# Reshaping a minibinder against a Flavobacterium DUF2442 protein

Our target was a DUF2442 domain-containing protein from an unclassified Flavobacterium.

Target sequence: MLLKVNKILGISAFAVLCEMNNGAKRKIEILPLLTNHKHLKGIEKLKIKSVFNQVSIGLMGELYWKNIIISKSAEILDYDISPEFIYYNGVPID

Starting binder: MRIEELRERALEEFRAELQPLLSGKEPSAEALLGFLLAVKKRLAEIFAEIMPDDGDDFEATLNLFQEAHSVVRHEFYRAFERYRRRREQ

Predicted complex (target, then binder):
Amino acid sequence: MLLKVNKILGISAFAVLCEMNNGAKRKIEILPLLTNHKHLKGIEKLKIKSVFNQVSIGLMGELYWKNIIISKSAEILDYDISPEFIYYNGVPID
Amino acid sequence: MRIEELRERALEEFRAELQPLLSGKEPSAEALLGFLLAVKKRLAEIFAEIMPDDGDDFEATLNLFQEAHSVVRHEFYRAFERYRRRREQ
């Protein structure tokens, strides 16, 4: 089965609550990701509540935030979290 | 596997799936949906292949996969946006 985020159940301070297409429910917390992905320039913008709250579900079933990461060539990119990462790294909430 | 090797492999496989669509005339919506599903299927296959046998490096492998997924996503969205713009003129 190809994992996808089916819908966002809620957005709290720095966590996104997701329902996956297999029925699983996951909470993904962003603060640990800031440490794990600190090599991504710009990721600290996700600490801004109004920016964090703009999370969306992408065409590949991923979560993403627009215009967060600055590449080495100064290109502005989205920050995204794959459905596999959400399912296996997220905290079960069901 | 090192992140650069995984990144290069993911890009190579993505481009192999994408190139027939990009080299032809304007693709149909059906072709783009099929391409999206093929990309997602390849990412799932890569994840299954790199998963450690004993699970000790699971978090590191998951982070590595996340990096590969982001690279492929970026390339897909660039191709998809070019298609949408040509359709909308």
């Amino acid at each position: 089965m190809l994992l996808k985020v089916n819908k966002i159940l809620g957005i709290s301070a720095f966590a996104v609550l997701c329902e996956m297409n297999n029925g699983a429910k996951r909470k993904i917390e962003i603060l640990p990701l800031l440490t794990n992905h600190k090599h991504l320039k710009g990721i600290e913008k996700l600490k801004i509540k109004s920016v964090f709250n703009q999370v969306s579900i992408g065409l590949m079933g991923e979560l993403y935030w627009k215009n967060i990461i600055i590449s080495k060539s100064a290109e502005i990119l989205d920050y995204d979290i794959s459905p596999e990462f959400i399912y296996y790294n997220g905290v079960p909430i069901d | 596997m090192r992140i650069e090797e995984l990144r290069e492999r993911a890009l190579e496989e993505f481009r192999a799936e994408l190139q027939p669509l990009l080299s032809g005339k304007e693709p149909s919506a059906e072709a783009l949906l099929g391409f999206l599903l093929a990309v997602k299927k390849r990412l799932a296959e890569i994840f299954a292949e790199i998963m450690p046998d004993d699970g000790d490096d699971f978090e590191a492998t998951l982070n590595l996969f996340q990096e590969a997924h982001s690279v492929v996503r970026h390339e897909f969205y660039r191709a998809f946006e070019r298609y949408r713009r040509r359709r909308e003129q």

All structures and binding effects here were predicted by computer rather than measured.

## Round 1: Q19E+K40R+H69Y+R73N

We began with substitutions in all three binder helices. Gln19, in the first, had no lasting target contact. Lys40, in the second, hydrogen-bonded to the backbone of target Met60. In the third, His69 rested on target Ser82, and Arg73 formed salt bridges with target Glu62 and Asp78.

The prediction was a probable improvement, and this became the current lead. Arg40 reached target Leu2 and paired with Glu84, while Tyr69 spread across target Glu62, Asp80, Ser82 and Pro83. Asn73 kept a hydrogen bond to target Glu62, and Glu19 stayed clear of the interface. The new contacts may have outweighed the lost salt bridges.

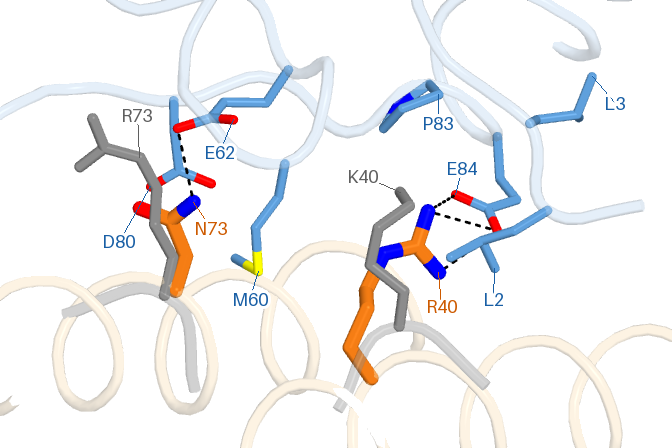
R73N and K40R near target Leu2, Met60, Glu62 and Glu84, with old side chains gray, new ones orange and target residues blue. Dashes in these pictures mark polar contacts in a single prediction; the text counts only contacts that most of the models share.

## Round 2: R40H+F65I+Y69F

Here Arg40 was replaced along with two third-helix aromatics: Phe65, which lay against target Glu84, and Tyr69, which covered the target's Ser82 region.

This binder was expected to bind far less tightly than the current lead. It had no reliable placement on the target, leaving no contacts to inspect. Histidine, shorter and mostly neutral, may have been unable to replace arginine's salt bridge.

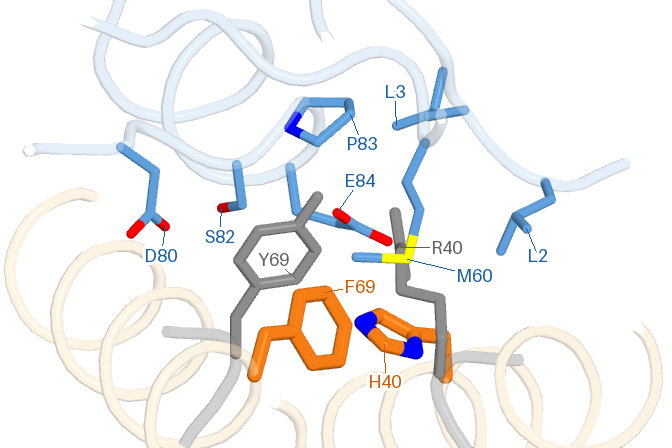
Y69F and R40H, overlaid on the earlier pose, near target Met60, Ser82 and Glu84.

## Round 3: E59L+Q66N+S70Y+Y77I

Along the binder's third helix, Glu59 grazed target Asn36, Gln66 hydrogen-bonded to target Asp80 and Ser82, and Ser70 also bonded to that aspartate. Tyr77 bonded to target Glu62 and the Leu59 backbone.

The computed effect was strongly negative, and the complex was too uncertain to read. Shortening Gln66 and changing Ser70 and Tyr77 plausibly dismantled much of the polar network.

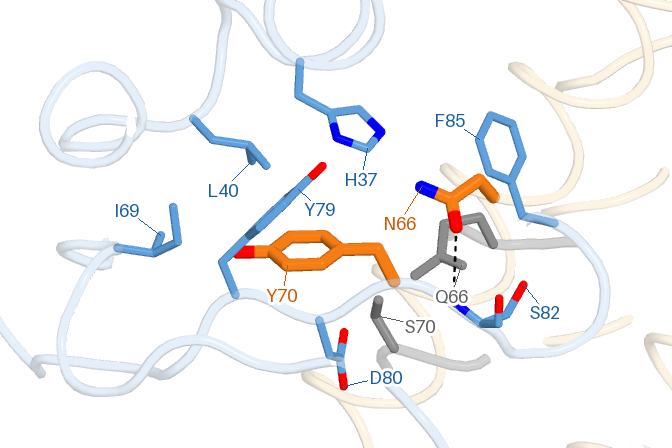
Q66N and S70Y near target His37, Asp80, Ser82 and Phe85.

## Round 4: R40H+Q66L+Y77W

These substitutions changed three polar binder contacts: Arg40 with target Glu84, Gln66 with target Asp80 and Ser82, and Tyr77 with target Glu62.

Predicted affinity fell sharply, and no dependable pose emerged. Leucine's side chain cannot hydrogen-bond and tryptophan lacks tyrosine's hydroxyl, so either could have contributed.

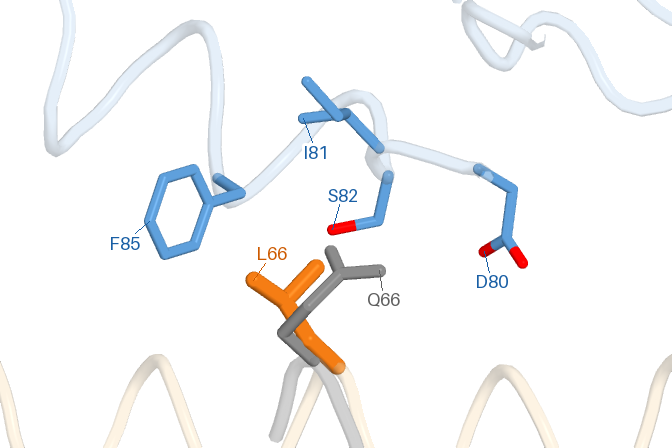
Q66L, overlaid on the earlier pose, beside target Asp80, Ile81, Ser82 and Phe85.

## Round 5: F65Y+F76L+Y77L+F80L

Next came four third-helix rings. Phe65 touched target Glu84, while Phe76, Tyr77 and Phe80 gathered around the target loop carrying Leu59 and Met60.

The model indicated a probable impairment. Tyr65 gained a hydrogen bond to target Glu84 and Leu76 still touched target Met60, but Leu77 and Leu80 had no persistent contacts. Uncovering target Leu59 and losing Tyr77's hydrogen bonds probably cost more than the new bond returned.

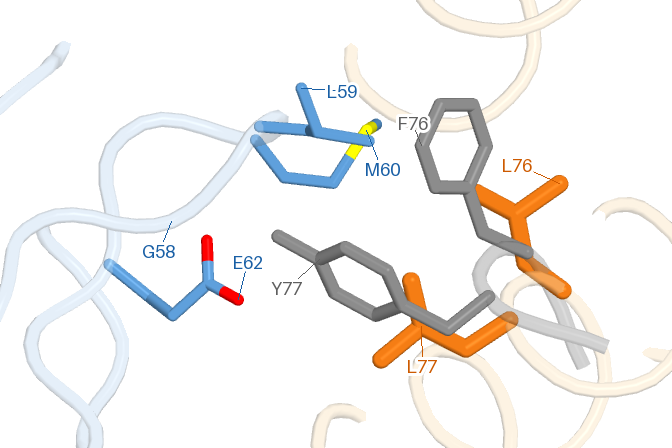
Y77L and F76L beside target Leu59, Met60 and Glu62.

## Round 6: R40T+A44D+L62Y+N73D

Binder Arg40 paired with target Glu84, which Ala44 just brushed. Binder Leu62 nestled against the target helix at Phe85, Tyr88 and Asn89, and Asn73 bonded to target Glu62.

Much weaker binding was predicted, with no trustworthy pose. Removing a positive charge and adding two aspartates probably suited this acidic surface poorly.

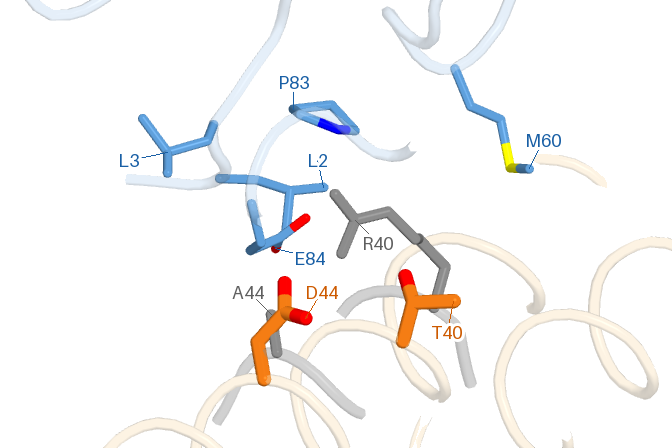
R40T and A44D, overlaid on the earlier pose, near target Leu2, Met60 and Glu84.

## Round 7: R40I+N63G+Q66L+R78K

Besides Arg40 and Gln66, with their polar links to the target, this round changed binder Asn63, which skimmed target His37 and Phe85, and Arg78, which paired with target Glu75.

The modelled effect was severely negative, and the binder's position was unresolved. Greasy side chains at 40 and 66 could not supply those links, and glycine may have loosened the helix.

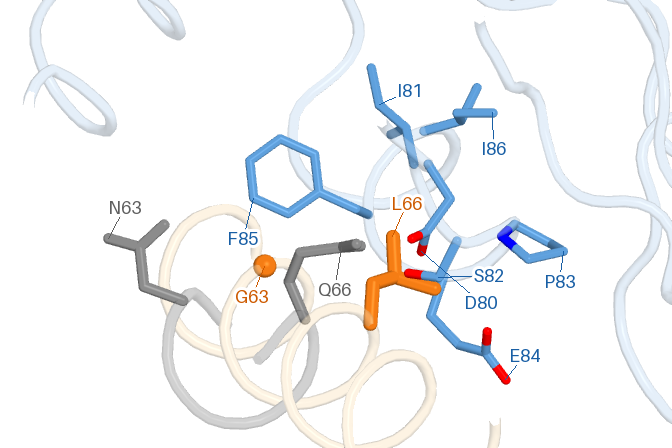
Q66L and N63G, overlaid on the earlier pose, near target Asp80, Ser82 and Phe85.

## Round 8: R40Y+L62T+H74N

Binder Arg40 lay across target Leu2 and Met60, and Leu62 against target Phe85 and Tyr88. Binder His74 touched target Leu77 and bonded to the Asp78 backbone.

Expected affinity dropped steeply, without a credible complex. Tyrosine lacked arginine's charge, and threonine probably offered the target's rings too little hydrophobic surface.

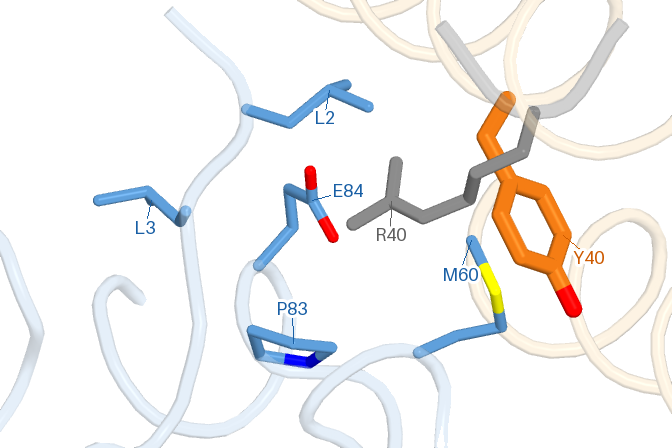
R40Y near target Leu2, Leu3, Met60 and Glu84.

## Round 9: A44V+F58R+Y77I

In the binder, Ala44 lightly touched target Leu2 and Glu84, Phe58 leaned on target Tyr88, and Tyr77 held target Leu59 and Glu62.

The prediction was a large impairment. Val44 settled against target Glu84, but Arg58 hardly reached target Tyr88, which also lost binder Phe47 and Met51. Ile77 made no sustained contact. The interface seemed to have loosened at both ends.

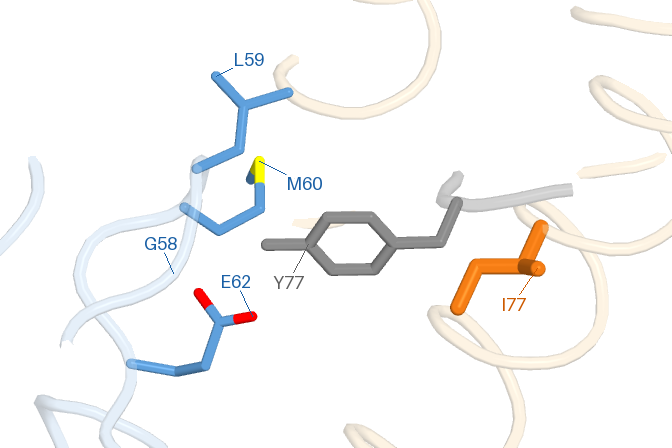
Y77I beside target Gly58, Leu59, Met60 and Glu62.

## Round 10: F47Y+R78D+F80V

Binder Phe47, in the second helix, touched target Glu84 and Tyr88. Farther along, binder Arg78 paired with target Glu75, and Phe80 covered target Leu59.

This variant was expected to bind much more weakly and could not be placed with confidence. Reversing the charge at 78 may have turned attraction into repulsion.

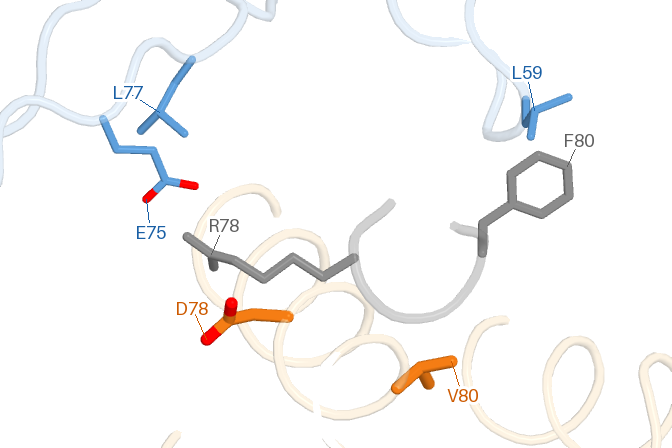
R78D and F80V, overlaid on the earlier pose, near target Leu59, Glu75 and Leu77.

## Round 11: E59F+F65L+Q66N+F76L

On the third helix, Glu59 sat at the edge of target Asn36, Phe65 met target Glu84, Gln66 bonded to target Asp80 and Ser82, and Phe76 touched target Leu59 and Met60.

The predicted effect was heavily negative, with no settled pose. Asparagine kept glutamine's amide but was a carbon shorter, perhaps too short to reach the target backbone.

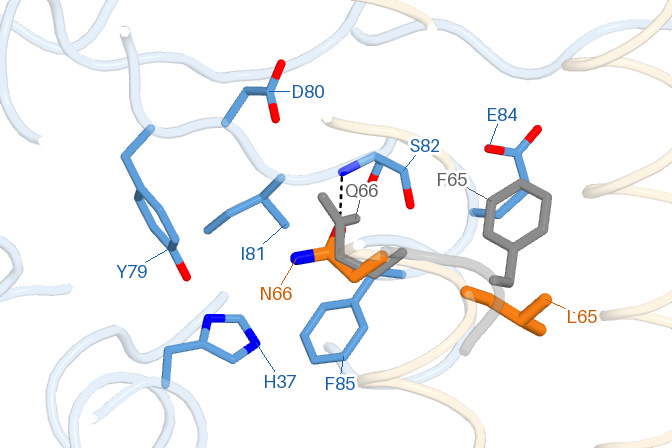
Q66N and F65L near target Asp80, Ser82, Glu84 and Phe85.

## Round 12: L37I+R40N+F58L+N73A

Binder Leu37, Arg40 and Asn73 all touched target Met60, while Phe58 touched target Tyr88.

Computed affinity decreased greatly, and the binding mode was uncertain. Smaller side chains at 40 and 73 may have exposed the methionine while abandoning the nearby target glutamates.

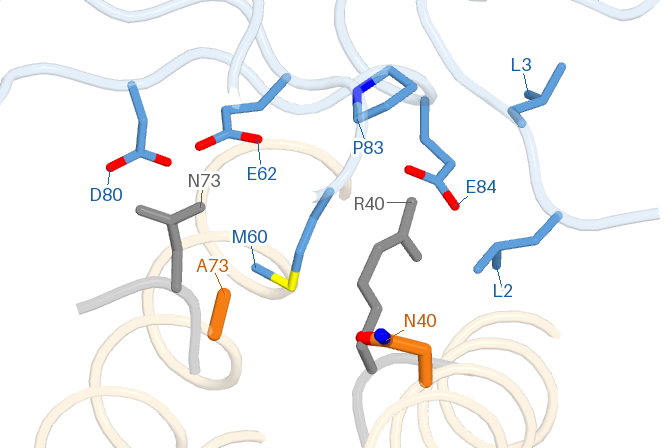
R40N and N73A, overlaid on the earlier pose, near target Met60, Glu62 and Glu84.

## Round 13: F47V+S70R+R78L

Here binder Phe47 rested against target Tyr88, Ser70 bonded to target Asp80, and Arg78 paired with target Glu75.

The model pointed to a major impairment and gave no reliable pose. Arginine might seem a natural partner for the target aspartate, but it may not have fitted serine's space, and the other substitutions removed a ring and a charge.

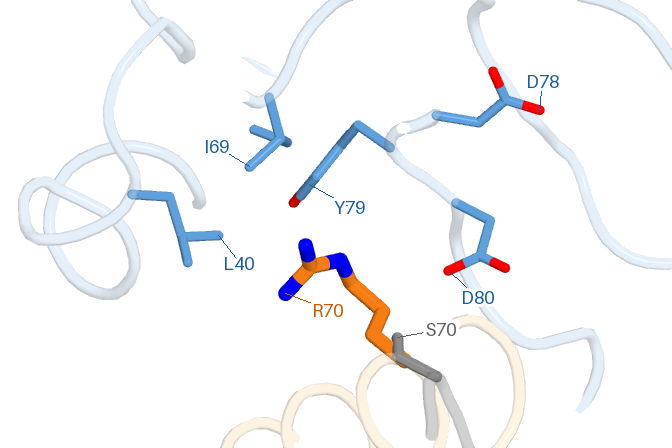
S70R near target Asp78, Tyr79 and Asp80.

## Round 14: N63E+H74E+F80L

Binder Asn63 only skimmed target His37 and Phe85. His74 contacted target Leu77 and the Asp78 backbone, and Phe80 lay on target Leu59.

This binder was predicted to bind about as tightly as the current lead, which we kept. Glu63 hydrogen-bonded to target His37 and rested on Phe85. However, Glu74 sat near the like-charged target Glu75, and Leu80 scarcely reached target Leu59. Gains and losses may have cancelled.

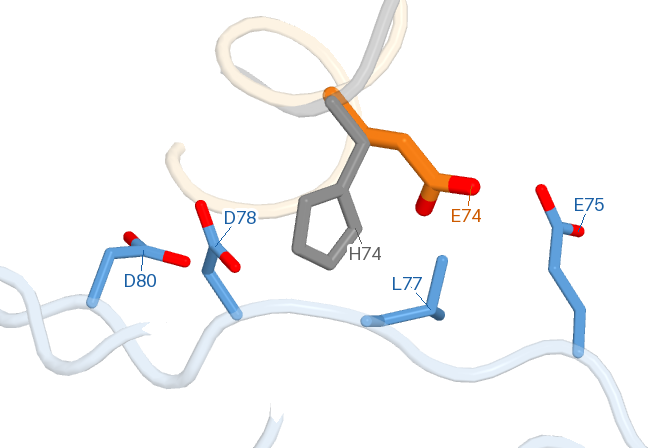
H74E near target Glu75, Leu77 and Asp78.

## Round 15: F58W+F65Y+R78H

Binder Phe58 touched target Tyr88, Phe65 touched target Glu84, and Arg78 formed a salt bridge with target Glu75.

The computed effect was markedly negative, with no convincing complex. Tyr65 had been compatible with a bound pose in round 5, so suspicion fell more on tryptophan's bulk or the lost charge.

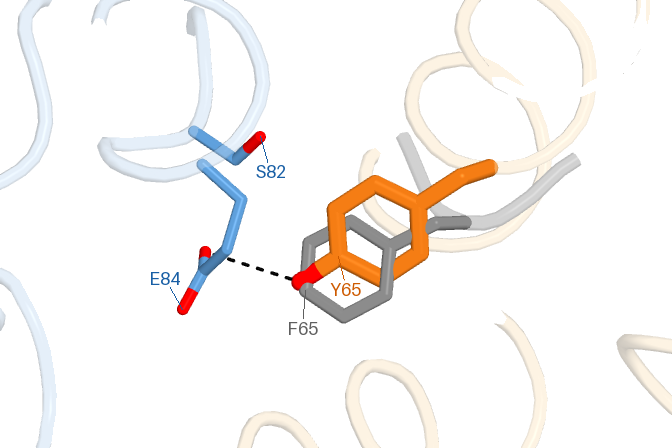
F65Y beside target Ser82 and Glu84.

## Round 16: F65K+Q66L+Y69R

Binder Phe65, Gln66 and Tyr69 together covered the target stretch from Asp80 to Phe85.

Predicted affinity plunged, and no placement was dependable. Added positive charge apparently could not make up for removing both rings and the glutamine's hydrogen bonds.

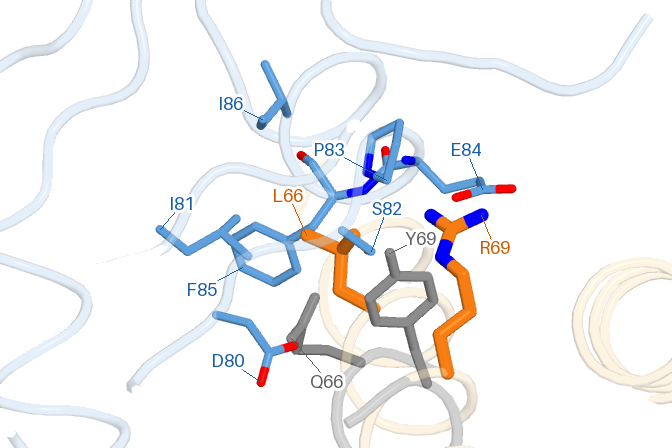
Y69R and Q66L, overlaid on the earlier pose, near target Asp80, Ser82 and Glu84.

## Round 17: F47K+L62M+Y69R

Binder Phe47 and Leu62 both pressed on target Tyr88, while Tyr69 lay over target Ser82 and Pro83.

The forecast was a severe impairment, with the pose left in doubt. Flexible, charged chains were probably poor substitutes for flat aromatic surfaces.

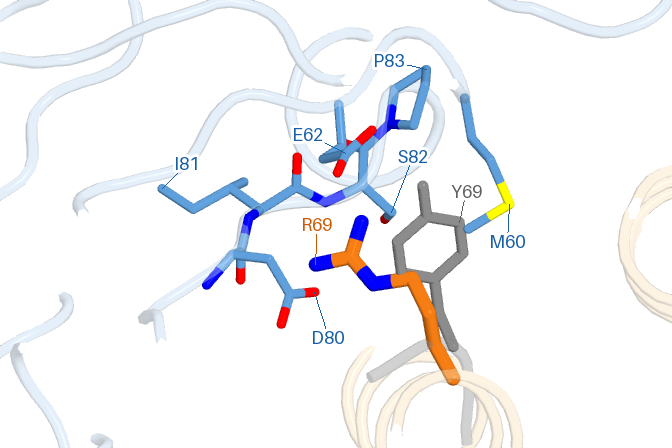
Y69R, overlaid on the earlier pose, near target Glu62, Asp80, Ser82 and Pro83.

## Round 18: R40V+F65Y+N73R+H74Q

Binder Arg40 and Phe65 both met target Glu84. Asn73 bonded to target Glu62, and His74 to the backbone of target Asp78.

The variant was expected to bind less tightly than the current lead. Arg73 recovered its salt bridges to target Glu62 and Asp78, and Tyr65 bonded to target Glu84. Val40 still touched target Leu2 and Met60 but had no salt bridge, and Gln74 lacked the backbone bond. Those losses may have outweighed the gains.

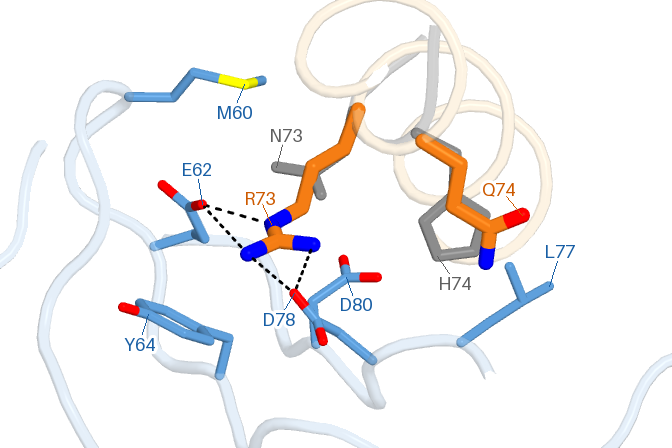
N73R and H74Q near target Glu62, Tyr64, Leu77 and Asp78.

## Round 19: N63E+N73R+F76L

Binder Asn63 lay just within reach of target His37 and Phe85. Asn73 touched target Met60 and Asp80 and bonded to Glu62, while Phe76 covered target Leu59 and Met60.

The predicted effect was positive, and this became the current lead. Glu63 bonded to target His37, Arg73 bridged target Glu62 and Asp78, and Leu76 retained target Met60. Binder Arg40 also gained a bond to the backbone of target Leu3. Each substitution had appeared in an unsuccessful combination; here they probably benefited from keeping Arg40, Gln66, His74 and Tyr77, though none was tested alone.

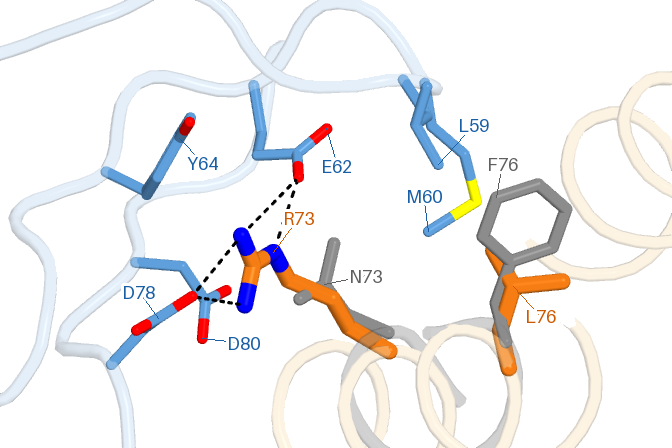
N73R and F76L near target Leu59, Met60, Glu62 and Asp78.

## The resulting design

The round 19 binder was the best overall, with a confidently modelled interface and far better predicted binding than the start. It carried Q19E+K40R+N63E+H69Y+F76L, with position 73 back at its original arginine.

Final binder: MRIEELRERALEEFRAELEPLLSGKEPSAEALLGFLLAVRKRLAEIFAEIMPDDGDDFEATLELFQEAYSVVRHELYRAFERYRRRREQ

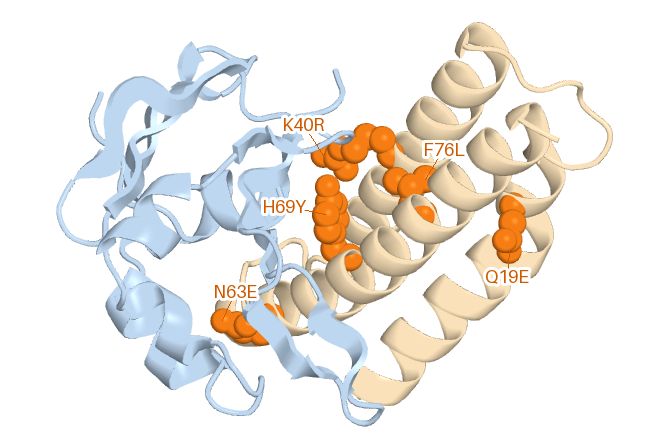
The whole final complex, with the target pale blue, the binder pale orange and side chains differing from the start as orange spheres.

## What this target wants

Because substitutions always came in groups, these preferences were inferred. The predictions favored long, positive side chains at binder positions 40 and 73, with arginine reaching target Glu84 from the first and Glu62 and Asp78 from the second, while both covered target Met60.

They also favored well-fitted hydrogen-bonding groups on the binder: Gln66 for target Asp80 and Ser82, Ser70 for target Asp80, Tyr77 for target Glu62 and the Leu59 backbone, and possibly Glu63 for target His37. Binder Phe47, Phe58 and Leu62 supplied hydrophobic cover around target Tyr88, and Tyr69 lay over target Ser82 and Pro83. Position 76 accepted leucine.

Every variant that replaced binder Arg40, Gln66, Tyr77 or Arg78, or altered the cluster around target Tyr88, was predicted to bind worse. The predictions argued against those changes, and against adding negative charge opposite the target's acidic residues.